Fitting a minibinder to a DinB superfamily protein

How does a small protein grip a surface that water already solvates well? Our target, a DinB superfamily protein from Roseivirga pacifica, presents helices and loops rich in histidines and other polar residues, and a binder must make up for the water it displaces from them. Every structure and binding effect here is predicted by computer rather than measured.

The target sequence: MRTDYKLKEITLAAFEEFLMVTEGQVNYKPTPEKWSAKEVLGHLIDSACNNHGRFVRAQFTEQLEIESYAQNEWVEIQDYQNQDWQDLLIMWRQYNLLLSNLMFNTPPATREKADSISGFQAYGKNLQETPNTLGYLMEDYVAHLKHHLGQIRTLISAEE

The starting binder, 87 residues long: MTREEALDLLESLRFALEDGELDLSPEDAAAALAIMVEALREMGRTGSFDEARRVEALRAKLSPEDFEKVMASINAFLGQNGSDRRR

Structure prediction before any mutation:
Amino acid sequence: MRTDYKLKEITLAAFEEFLMVTEGQVNYKPTPEKWSAKEVLGHLIDSACNNHGRFVRAQFTEQLEIESYAQNEWVEIQDYQNQDWQDLLIMWRQYNLLLSNLMFNTPPATREKADSISGFQAYGKNLQETPNTLGYLMEDYVAHLKHHLGQIRTLISAEE
Amino acid sequence: MTREEALDLLESLRFALEDGELDLSPEDAAAALAIMVEALREMGRTGSFDEARRVEALRAKLSPEDFEKVMASINAFLGQNGSDRRR
Repeated sequence: MRTDYKLKEITLAAFEEFLMVTEGQVNYKPTPEKWSAKEVLGHLIDSACNNHGRFVRAQFTEQLEIESYAQNEWVEIQDYQNQDWQDLLIMWRQYNLLLSNLMFNTPPATREKADSISGFQAYGKNLQETPNTLGYLMEDYVAHLKHHLGQIRTLISAEE
Repeated sequence: MTREEALDLLESLRFALEDGELDLSPEDAAAALAIMVEALREMGRTGSFDEARRVEALRAKLSPEDFEKVMASINAFLGQNGSDRRR
């Protein structure tokens, strides 16, 4: 399945799934040090922002060096905990629809160009691959998004 | 468990390791991921895999502490999809 279509389908399905949850469910924090569902969704918005820039720059840079960003500071500074859940959910949906379109418009040769990406450390499928293509970075973005959607499901179900 | 669900579990474990949610020794992190990759390969080749055998492989390879952390993470993942799980 193409990455752009997968992202779009996951995004639309998750939007419908989470539209009905209550503010109580999404405000719940397991401990003061752990994120609520709002903060996790905020992190996904931050991930969309940072990867939007990466996906664009990789297409006009011979080799893009990937640097991590200060994800905890981003969540804290934006103060997602005190934002409206539906506003965050709409923003998240729209950003990922935009990214899906960006992925769709990316030529196959550009996605598969060897050595387009550097500085990215990840366990590959066989734990020995060093990923170096824009296509891999796009797939990793979707996998990271799926991981955190699972985290949100756990948090929503734990609220008492 | 479908092959897609097993891949999602593997990727979730990878991200949990990368962001520090799942704090294993480097040796145990590599071993846990390798066992999960082998389970996916078995599922792709034969259409299924022996869950009990894979759990015992994890227990045998990992420290007791890291084994419990991995099983807690796996169970949390399965609980996220728990409407289809009966055991």

Each round makes an edit to the best design so far, the incumbent, and compares the two.

We begin with F15K. Phe15, on the binder's first helix, rests against the target's Asp140, Ala143, His144 and His147. Predicted binding is reduced. The lysine variant has no reliable placement, perhaps because a flexible, charged chain is a poor substitute for a flat, nonpolar ring.

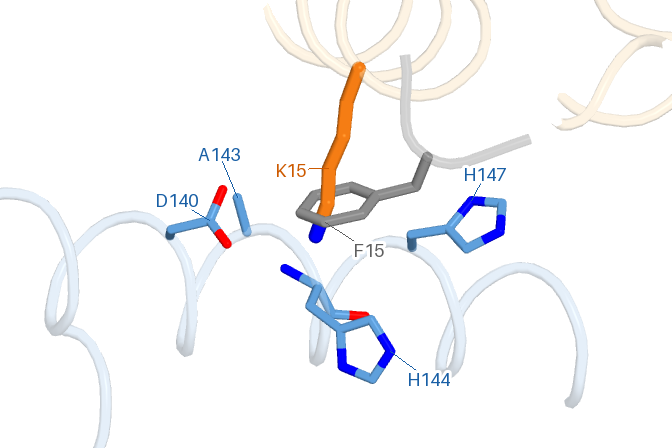
F15K overlaid on the earlier pose, with the old side chain in gray, the new one in orange and target residues Asp140, Ala143, His144 and His147 in blue. These views use one predicted model apiece and draw its polar contacts as dashes; only those that persist from model to model count as bonds in the text.

Round two, F15N, trades the same ring for a small, neutral amide. The calculation disfavors it. Again the binding geometry is uncertain, which suggests that the trouble goes beyond charge to the loss of nonpolar surface.

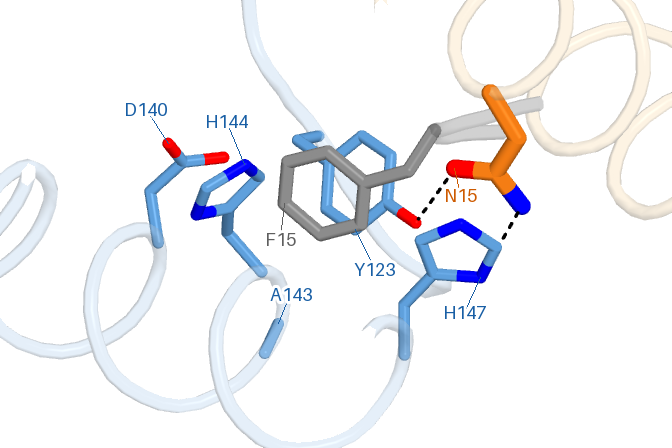
F15N with target residues Tyr123, Asp140, Ala143, His144 and His147.

Next comes S12D, a turn earlier on that helix, where Ser12 has a backbone hydrogen bond with the target's His147. The edit is predicted to impair binding. No dependable complex emerges; a carboxylate may be too large, or too costly to strip of water, this close to the target.

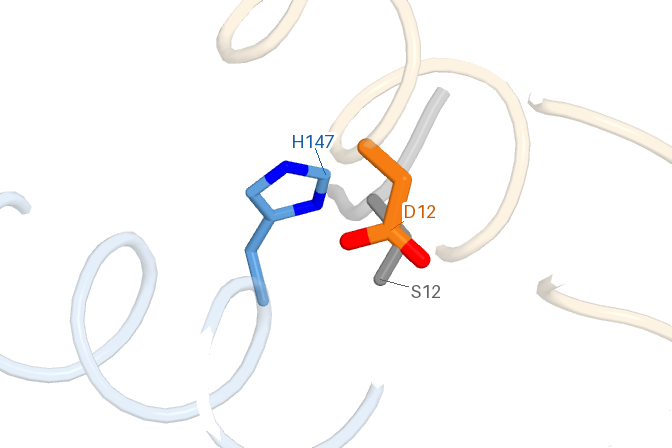
S12D with the target's His147.

In round four, F49Y adds a hydroxyl to Phe49, a binder loop residue with no consistent target contact. The variant is inferior by the score. Its position on the target is unresolved, and interface contacts do not explain why.

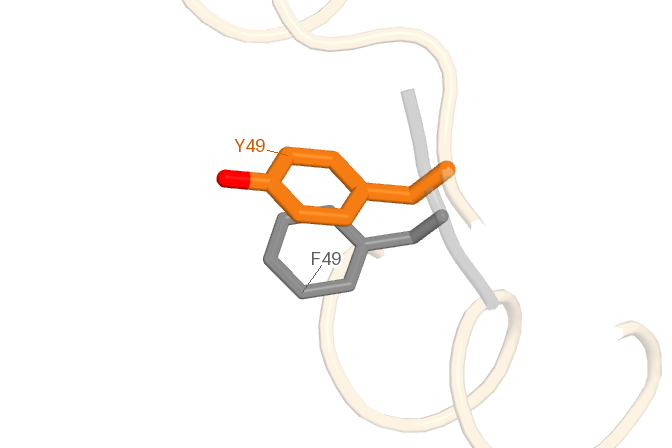
F49Y overlaid on the earlier pose, with no target residue near enough to draw.

Back on the first helix, A16Y enlarges Ala16, which only grazes the target's His147. The predicted effect is negative. The variant cannot be placed with confidence, and one possibility is that a space suited to a methyl group cannot hold a phenol ring.

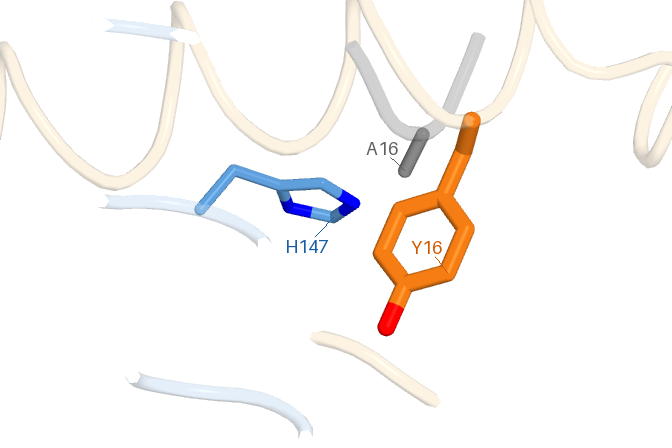
A16Y with the target's His147.

Round six, still on the starting design, is R3Y. Arg3 lies near the beginning of the first helix and has no lasting partner on the target. Predicted binding is improved, and this variant becomes the incumbent. Tyr3 hydrogen-bonds to the backbone of the target's Lys125, plausibly tying this end of the helix to a target loop.

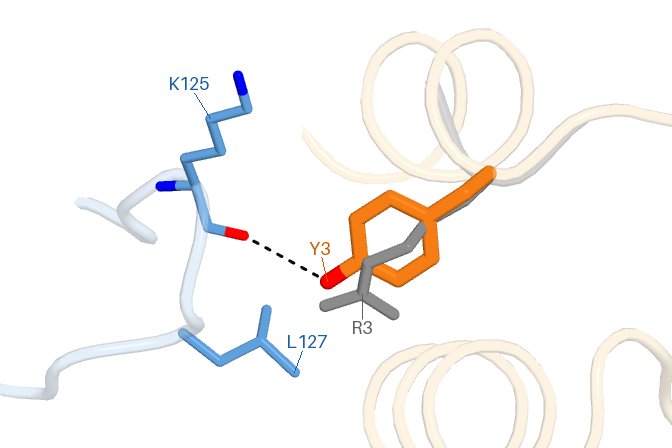
R3Y with target residues Lys125 and Leu127, the old binder overlaid on the new pose.

D19E then lengthens a first-helix acid by one methylene. Asp19 hydrogen-bonds to the target's Gln71 and His148. The edit is favored by the calculation and is carried forward with R3Y. Glu19 bonds to the target's His43, His144 and His148 while lying against Gln71, so the extra reach probably seats the carboxylate better among the histidines. Packing changes elsewhere too: the binder's Leu33 meets the target's Tyr123, the binder's Leu10 and Val37 leave that ring, and its Leu7 leaves the target's Lys125.

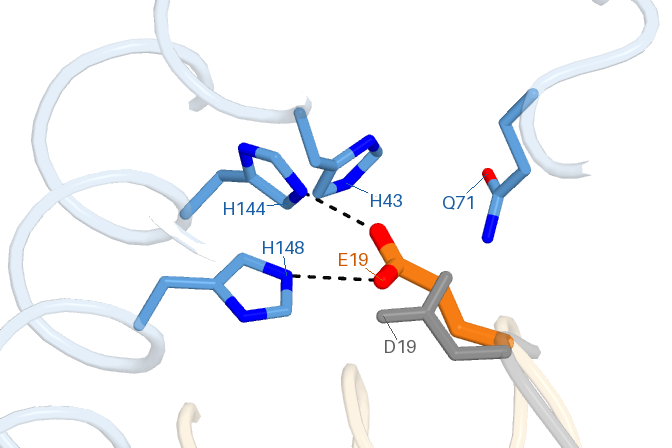
D19E with target residues His43, Gln71, His144 and His148.

Round eight, F15Y, puts a hydroxyl on the binder ring that covers the target's Asp140, Ala143, His144 and His147. Predicted binding is reduced. Yet Tyr15 keeps its packing on the alanine and histidines and hydrogen-bonds to both side chain and backbone of Asp140, while the binder's Gln80 gains a bond to the backbone of the target's Gly150. Burying the hydroxyl may cost more than these bonds repay. Together with lysine and asparagine, this suggests a preference for a wholly nonpolar side chain.

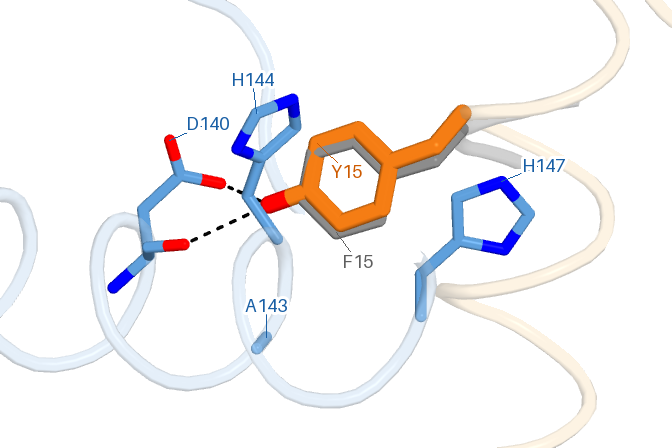
F15Y with target residues Asp140, Ala143, His144 and His147.

With E21L we move into the loop after the binder's first helix, where Glu21 hydrogen-bonds to the target's His147. The calculation strongly disfavors the edit. No trustworthy arrangement is found; leucine cannot make that bond, which may be important for holding the loop in place.

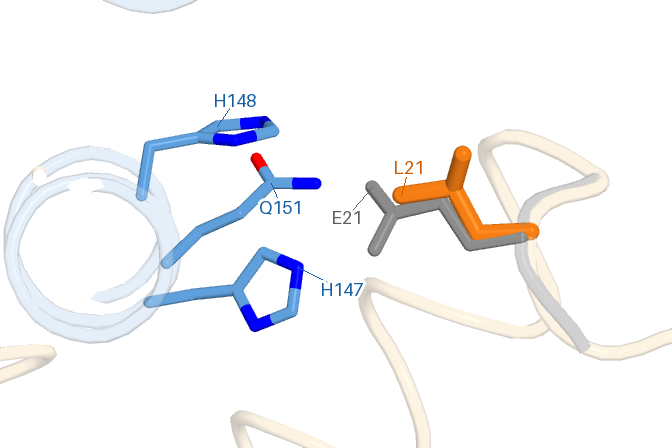
E21L overlaid on the earlier pose, with target residues His147, His148 and Gln151.

Round ten is G20D, next door in that loop, where Gly20 has no regular contact with the target. The variant is superior by the score and takes over as incumbent. Asp20 finds no steady partner either, but the binder shifts. Its Glu21 gains a backbone hydrogen bond with the target's Lys34 and settles against the target's His147, its Asp23 forms a salt bridge to Lys34, and its Leu33 leaves the target's Tyr123. The benefit is probably indirect, with the replacement of a flexible glycine helping to position its neighbors.

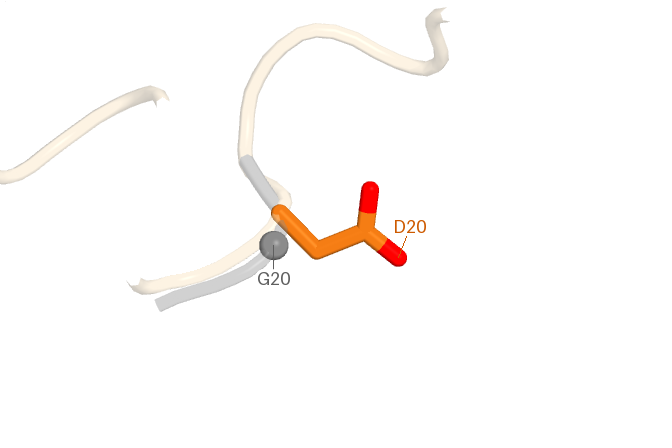
G20D, with no target residue near enough to draw.

E11D shortens the first helix's Glu11, which lies against the target's Ala143 and near the like charge of its Asp140. Predicted binding is essentially unchanged, so the incumbent stays. Asp11 still touches Ala143 and no longer crowds Asp140, suggesting that this repulsion matters little or that its relief is offset.

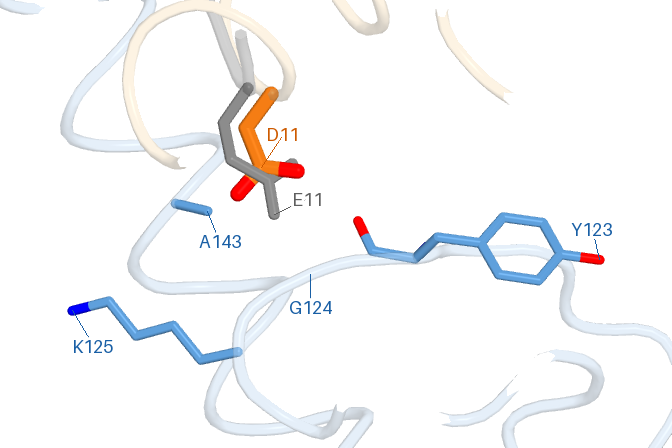
E11D with target residues Tyr123, Gly124, Lys125 and Ala143.

Round twelve tries F49Y on the present incumbent, whose Phe49 still makes no steady target contact. The predicted effect is strongly negative. Once more the complex is poorly defined. The hydroxyl might disturb the binder's own fold, although the contacts cannot tell us.

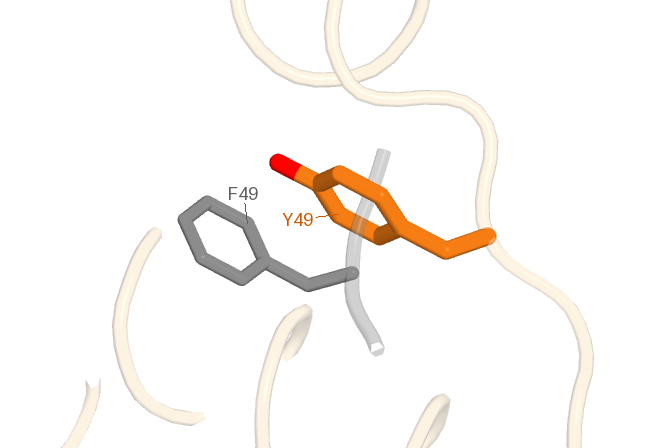
F49Y superimposed on the earlier pose, with no target residue within drawing range.

L40V takes us to the binder's second helix, where Leu40 leans on the target's Tyr123. Predicted binding is greatly reduced. Val40 touches the target's Leu127 instead, and the binder's Ser12 loses its packing against the target's His147. Valine is likely too short to stand in for leucine at the tyrosine ring.

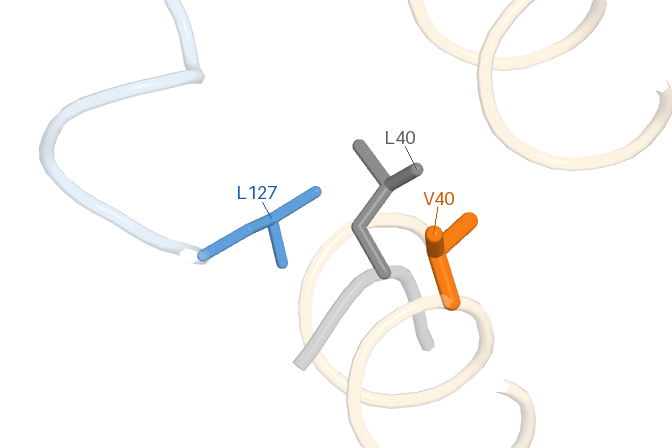
L40V with the target's Leu127, the old binder overlaid on the new pose.

L40R replaces that same leucine beside the target's Tyr123 with a long, charged side chain. This is predicted to impair binding severely. Arg40 holds no stable target contact, although the binder's Glu18 and Arg41 gain hydrogen bonds to the target backbone at Tyr123 and Asn126, respectively. Both substitutions give up packing on Tyr123, the likely common cause.

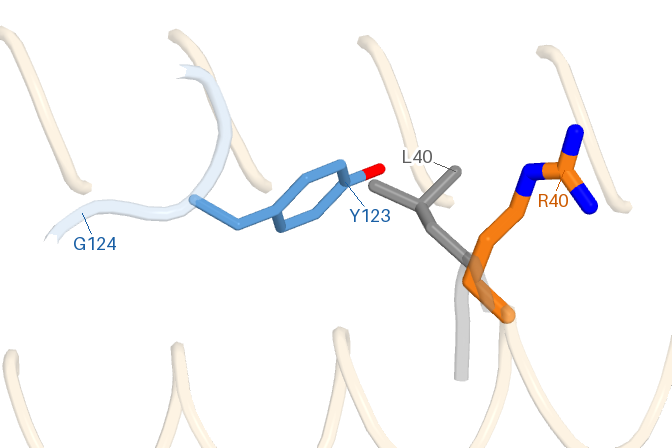
L40R with target residues Tyr123 and Gly124.

Round fifteen, E19H, puts an imidazole in place of the binder carboxylate that bonds to the target's His43, His144 and His148. The variant is far inferior by the score. His19 hydrogen-bonds to the target's His43, Gln71 and His148 and presses against both histidines, but the His144 bond is gone, the binder shifts, and its Leu40 leaves the target's Tyr123. Aspartate also bonds to Gln71 and misses His144, so glutamate's combination of length and charge appears to fit best.

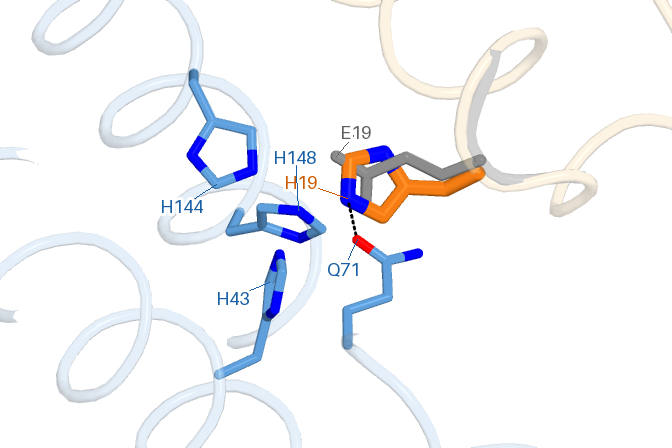
E19H with target residues His43, Gln71, His144 and His148.

The best design of the series is therefore R3Y/D19E/G20D, whose predicted binding is greatly improved over the start and whose interface is modelled with confidence.

Its sequence: MTYEEALDLLESLRFALEEDELDLSPEDAAAALAIMVEALREMGRTGSFDEARRVEALRAKLSPEDFEKVMASINAFLGQNGSDRRR

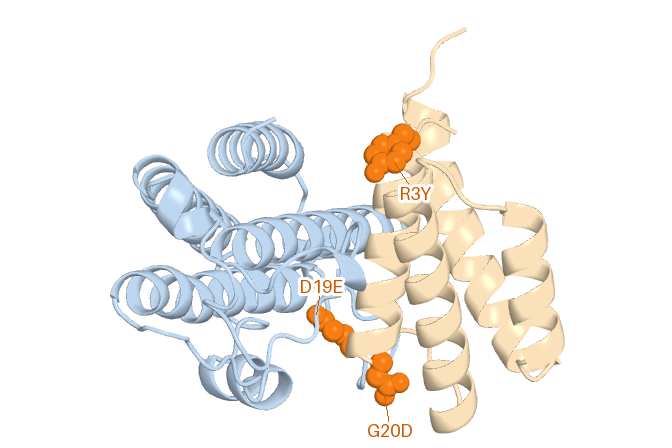
The final complex, with the target in pale blue, the binder in pale orange and the side chains changed by R3Y/D19E/G20D as orange spheres.

So what does this target want from a binder? The predictions favor a first helix that lays a nonpolar ring, Phe15, across the target's Asp140, Ala143, His144 and His147, and extends a long acid, Glu19, to the target's His43, His144 and His148. They favor small residues at binder positions 12 and 16, and accept either acid at 11. Tyrosine is preferred to arginine at 3, although its hydrogen bond is not among the final contacts.

In the binder's following loop, the calculation favors acids: Asp20 in an apparently supporting role, Glu21 at the target's His147 and Asp23 at its Lys34. On the second helix it favors leucine at 40, which joins Val37 against the target's Tyr123. The modelled interface also includes contacts that no edit tests: salt bridges from the binder's Asp8 and Arg14 to the target's Lys146 and Asp140, respectively, and hydrogen bonds from the binder's Gln80 to the target's Gly150 and Thr154.

On the binder, the predictions argue against polar groups at 15, aspartate at 12, a bulky ring at 16, histidine at 19, leucine at 21, a shorter or charged side chain at 40, and tyrosine at 49.